The binder, a nanobody, covers a surface made mostly of β-strands on archaeal translation initiation factor 5A. All structures and binding outcomes here are computational estimates, and none has been measured.

Target sequence: MAEPEQGEIKFHQVGQLKTGSYVLIDGEACQIKDFEKSKPGKHGAAKARITGIGIFSGQKRTLMKPTNADTEVPLIKRGNAQVVAIMGDTVQIMDQNDYTTFDVDKPKDLQGLASGVECEYIKYGAQVKIVRKK

Starting nanobody: QWQLVESGGGLVQAGGSLRLSCTASGFILSELNNAWYRQTAGNEREWVAFINDEGATLYAKSVKGRFTISRDNAKNTVYLQMNSLKPEDTAVYYCATRKSNRHGSSSQHWGQGTPVTVSS

Numbering is sequential along each chain, without an antibody scheme. Target residues are always called so; all others belong to the binder.

The surface combines a hydrophobic patch (target Val84, Met94 and Tyr99) with polar neighbours (target Gln92 and Thr101). Framework Tyr37 and Trp47 share the patch with CDR2 Phe50 and Leu58, while Asn52 and Asn33 hydrogen-bond to the polar pair. Each variant is built on and compared with the reference, the best design so far.

## Variant 1

With Asn52His in CDR2 and Arg102Asn in CDR3, predicted binding is greatly reduced. In the reference, Asn52 hydrogen-bonds to target Gln92, and Arg102 grazes target Thr90 and Asp103. The variant has no reliable placement. Disrupting the hydrogen bond is a plausible cause, but the changes cannot be separated.

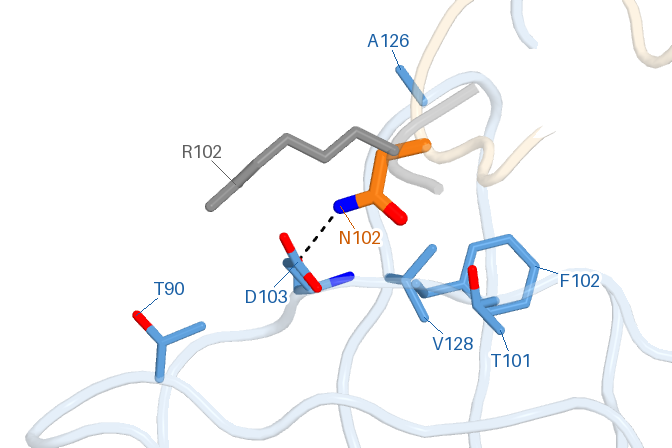
Arg102Asn near target Thr90 and Asp103, with the old side chain gray, the new one orange and target residues blue. Dashes in these pictures mark polar contacts in a single prediction; some don't hold up in repeat predictions, and the text doesn't count them.

## Variant 2

Leu58Gly, Lys99Asn and Ser105Asp give a design far inferior by the score. Leu58 originally rests against target Gln82, Val84 and Met94, whereas in CDR3 Lys99 has no steady partner and Ser105 only brushes target Glu5. No dependable complex emerges, perhaps because glycine leaves the patch uncovered.

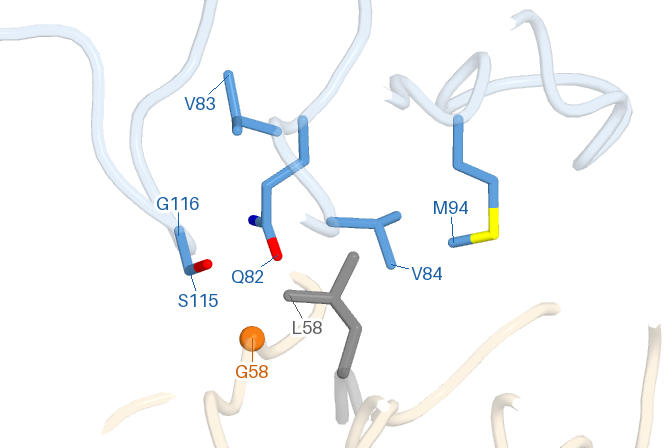
Leu58Gly beside target Gln82, Val84 and Met94.

## Variant 3

Arg98Tyr and Gly104Pro, both in CDR3, leave predicted binding essentially unchanged. Position 98 shifts its packing from target Thr100 to target Tyr99, and proline gives up glycine's faint contact with target Thr100 and Phe102. The trade appears even, and the starting design remains the reference.

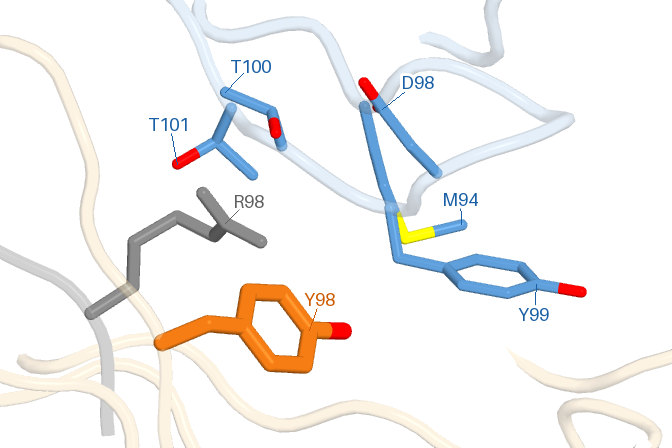
Arg98Tyr beside target Tyr99 and Thr100.

## Variant 4

Pairing Asn52Ser with Leu58Ile sharply reduces predicted binding. The binder cannot be placed with confidence, although both changes look conservative. Serine may be too short to reach target Gln92, and β-branched isoleucine may fit target Val84 and Met94 less well than leucine.

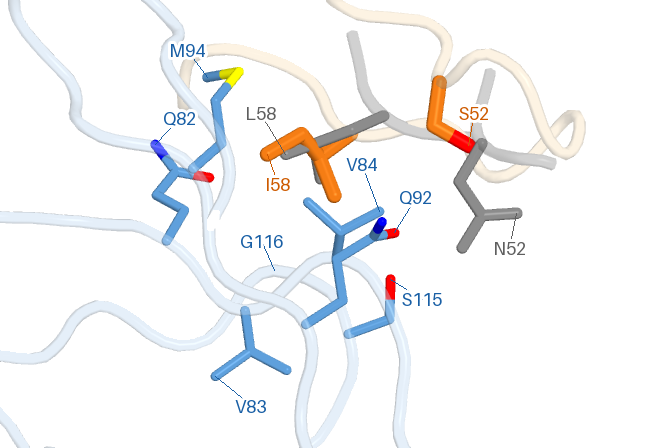
Leu58Ile and Asn52Ser with target Val84, Gln92 and Met94.

## Variant 5

The variant carrying Phe50Leu and Asn52Tyr is far inferior by the score. In the reference, Phe50 lies against target Val84, Met94 and Thr101; the new contacts are uncertain. Leucine offers less surface, and tyrosine may be too bulky for the site beside target Gln92. Either could be responsible.

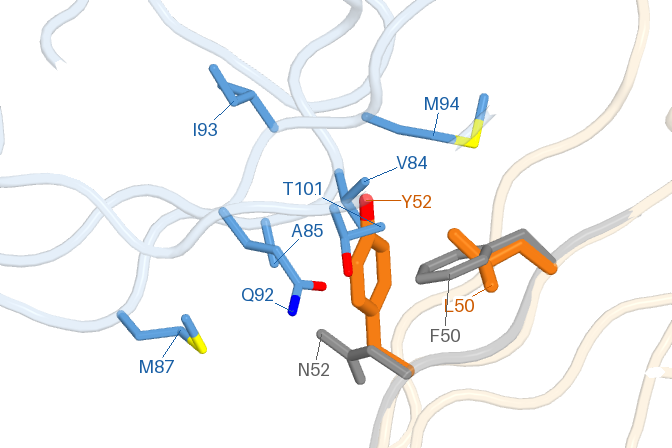
Asn52Tyr and Phe50Leu laid onto the reference pose, near target Val84, Gln92 and Met94.

## Variant 6

Leu58Trp, Lys99Tyr and Gly104Tyr greatly reduce predicted binding. Aromatic rings replace one well-packed residue and two with little or no target contact, and no trustworthy pose results. Tryptophan might crowd target Val84, or the tyrosines might distort CDR3.

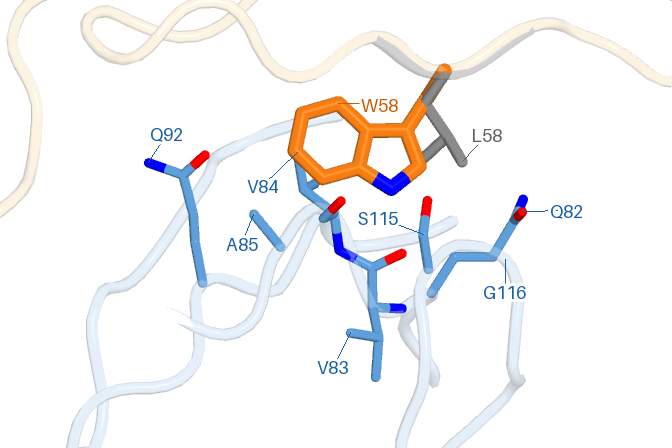
Leu58Trp laid onto the reference pose, near target Gln82, Val83 and Val84.

## Variant 7

After Leu58Thr and Ser105Asn, the design is far inferior by the score, and its position on the target is unresolved. Since Ser105 only skims target Glu5, the likelier cause is putting small, polar threonine where leucine meets target Val84 and Met94.

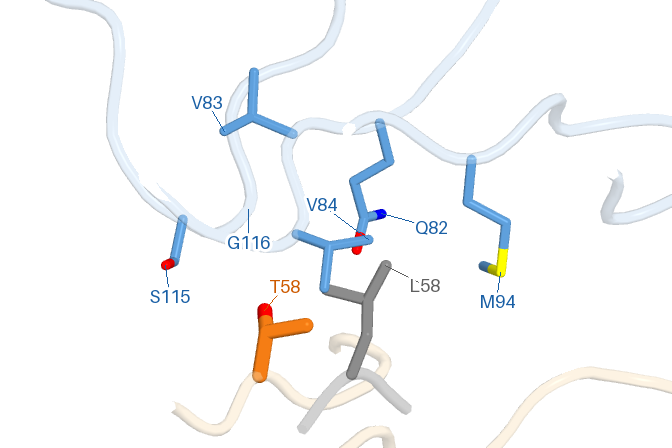
Leu58Thr beside target Gln82, Val84 and Met94.

## Variant 8

With Asn33Glu, Arg98Gln and Asn101Ser, predicted binding is greatly improved. Gln98 hydrogen-bonds to target Thr101, replacing arginine's packing against target Thr100. Position 101, formerly just grazing the target, now forms a backbone-to-backbone hydrogen bond with target Asp103. Nearby, Ser100 gains bonds to the side chain and backbone of target Thr101, and Ser105 settles against the same residue.

In CDR1, Glu33 loses asparagine's bond to target Thr101, and in CDR2 Leu58 leaves target Gln82. Smaller CDR3 side chains may let that loop lie closer along the target strand, outweighing these losses, though no change is isolated. All three carry forward in the new reference.

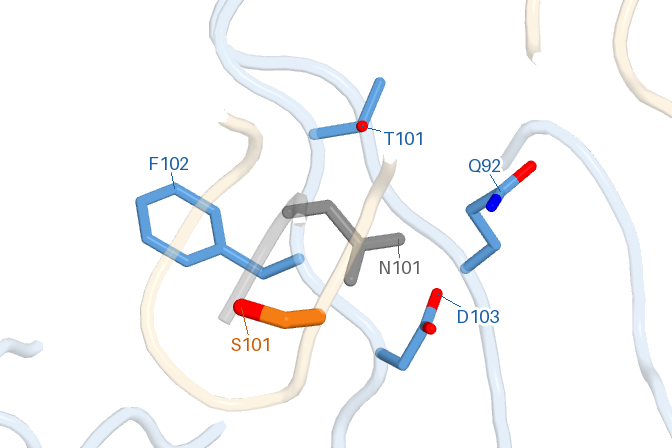
Asn101Ser beside target Thr101, Phe102 and Asp103.

## Variant 9

Glu33Asp, Ala56Asn and Gln98Phe reduce predicted binding. Asp33 gains a hydrogen bond to target Gln92, and CDR2 position 56 moves from target Val84 to target Ala85. However, phenylalanine cannot keep glutamine's bond to target Thr101, and Ser100 and His103 lose their bonds to the backbone of target Thr101 and Ala126, respectively. A loosened CDR3 plausibly outweighs the gain.

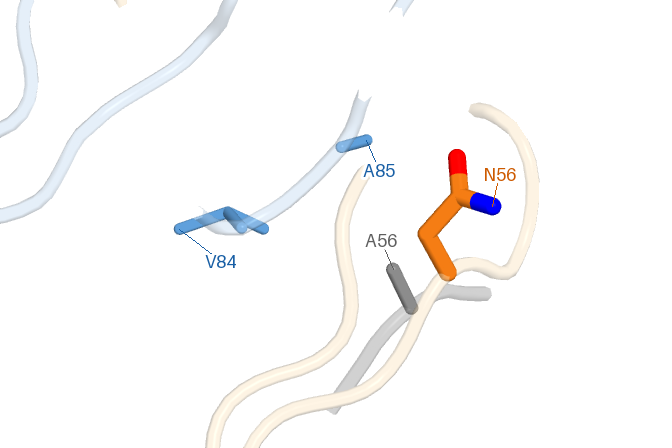
Ala56Asn beside target Val84 and Ala85.

## Variant 10

Together, Glu33Tyr, Leu58Tyr and Arg102Tyr are far inferior by the score, with no credible docking arrangement. They remove the charge behind Arg102's salt bridge to target Asp105, enlarge the residue covering target Val84 and Met94, and add a ring near target Gln92. Any of these could contribute.

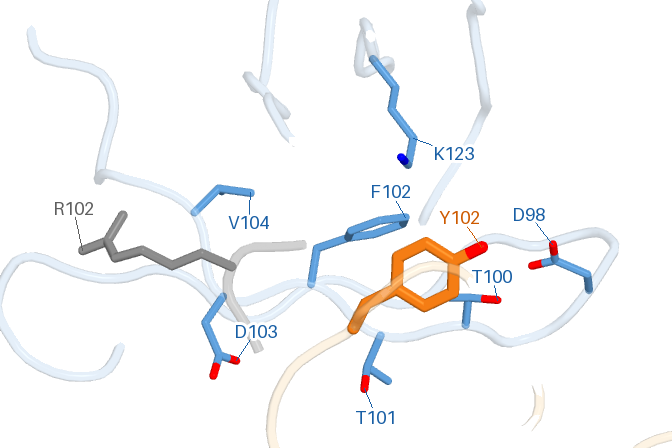
Arg102Tyr laid onto the reference pose, near target Phe102, Asp103 and Val104.

## Variant 11

For Ala56Ser, Ser101Asn and Ser105Ala, predicted binding is about unchanged. Contact with target Val84 lightens at position 56, and some CDR3 hydrogen bonds disappear. Still, Asn101 and Ala105 retain their backbone pairing with target Asp103 and Thr101, which suggests that this pairing needs neither serine. The changes are not kept.

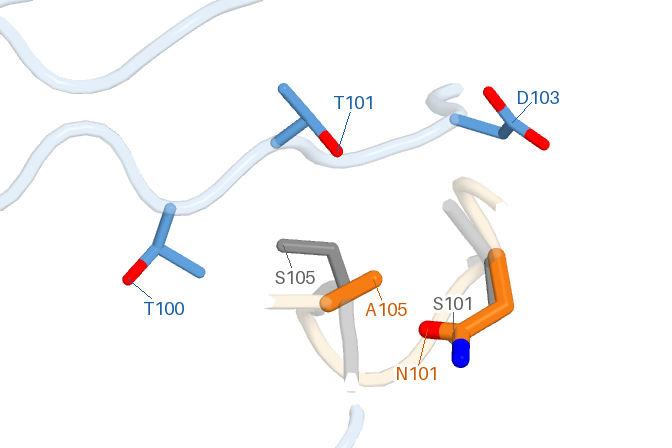
Ser105Ala and Ser101Asn with target Thr101 and Asp103.

## Variant 12

Leu58His, Ser101Arg and Ser105Asp strongly reduce predicted binding, and the complex cannot be modelled reliably. Histidine brings polarity to target Val84 and Met94, while the larger, charged CDR3 residues may disturb backbone pairing with target Asp103 and Thr101.

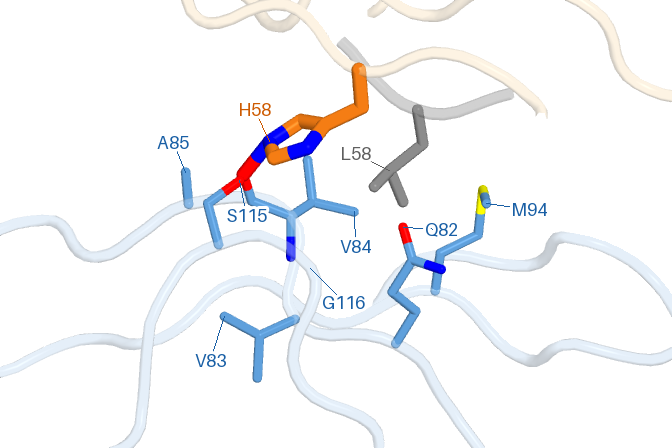
Leu58His beside target Val84 and Met94.

## Variant 13

The combination of Glu54Leu, Leu58Asn and His103Tyr is far inferior by the score. CDR2 position 54 still touches target Met87. Asn58 keeps target Val84 and hydrogen-bonds to target Gln82, but loses target Met94. Tyr103 stays against target Ala126 without histidine's bond to its backbone. Asn52 also leaves target Val84, and Ser100 loses bonds to target Asp103 and the target Thr101 backbone. The new polar contact seems a poor exchange for these losses.

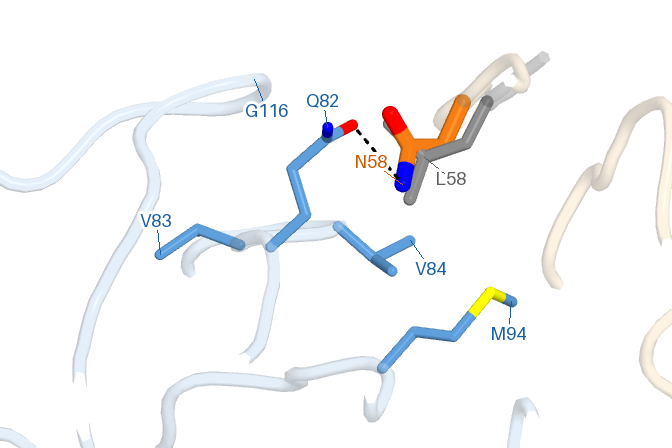
Leu58Asn beside target Gln82, Val84 and Met94.

## Variant 14

With Phe50Met, Ala56Leu and Ser100Leu, predicted binding is greatly reduced, and no clear binding mode remains. Ser100 had hydrogen-bonded to target Gln92, Thr101 and Asp103, a role leucine's side chain cannot fill. That is a likely cause, though the other two changes alter residues touching target Val84.

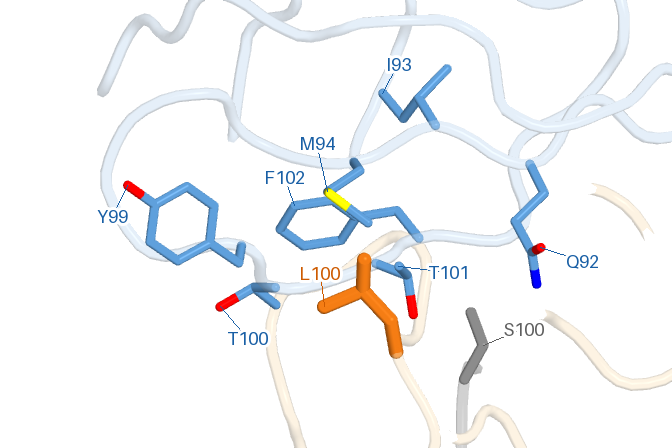
Ser100Leu laid onto the reference pose, near target Gln92 and Thr101.

## Variant 15

Glu33Thr with Ala56Trp is inferior by the score. Tryptophan reaches target Ala85 and Ser115 instead of target Val84, and Leu58 regains target Gln82. Thr33 loses glutamate's light contacts, Asn52 leaves target Val84, and Gln98 and Ser100 each give up a bond to target Thr101. The bulky ring may nudge the binder away from its polar partners.

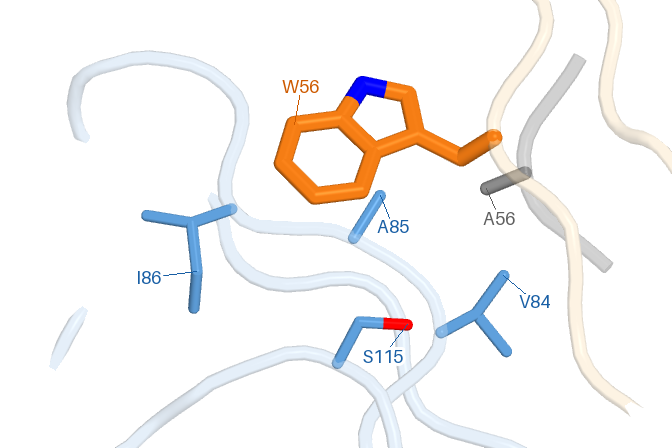
Ala56Trp beside target Val84, Ala85 and Ser115.

## Variant 16

Phe50Leu and Glu54Ile improve predicted binding. Leu50 only lightly meets target Val84, Met94 and Thr101, while Ile54 keeps the contact with target Met87, now with a matching nonpolar side chain. Leu58 gains target Val83, Gln98 bonds to the backbone of target Tyr99, and Ser105 adds a bond to target Thr101, although His103 loses its bond to target Ala126.

The binder may be settling slightly differently, but neither change can take sole credit. Both are kept. Leucine's acceptability here points to Asn52Tyr as the problem in variant 5, though the backgrounds differ.

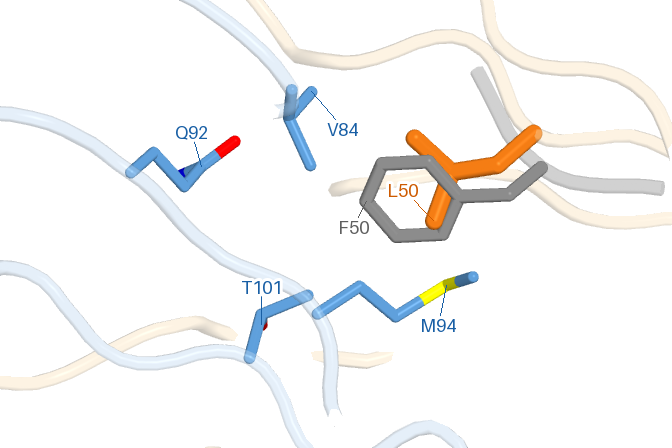
Phe50Leu beside target Val84, Met94 and Thr101.

## Final design

Variant 16 is the overall best, far superior to the start by the score and with a confidently predicted interface. It carries Asn33Glu, Phe50Leu, Glu54Ile, Arg98Gln and Asn101Ser.

Final sequence: QWQLVESGGGLVQAGGSLRLSCTASGFILSELENAWYRQTAGNEREWVALINDIGATLYAKSVKGRFTISRDNAKNTVYLQMNSLKPEDTAVYYCATQKSSRHGSSSQHWGQGTPVTVSS

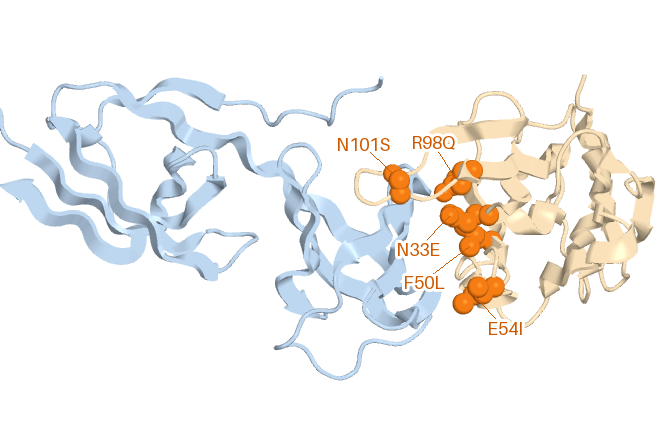
The final complex, with the target pale blue, the binder pale orange and side chains that differ from the start as orange spheres.

## What this target wants

The predictions favor closely fitting hydrophobic cover: Tyr37 and Trp47 over target Tyr99, Trp47 also on target Met94, and Leu58 on target Val83 and Val84. Leu50 and Ile54 are favored as a pair, with the isoleucine against target Met87, and position 56 does best when small.

Alongside this, they favor a hydrogen-bond network around target Gln92, Thr101 and Asp103. In the final model it draws on Glu33, the amides of Asn52 and Gln98, and the small hydroxyl side chain of Ser100. Binder positions 101 and 105 pair with the target backbone and tolerate other compact residues, while positively charged Arg102 meets target Asp105.

The predictions argue most consistently against replacing Leu58 or Asn52: every such variant is far inferior by the score, though each also carries other changes. They likewise disfavor combinations that add bulk at position 56 or put large side chains where CDR3 runs against the target strand.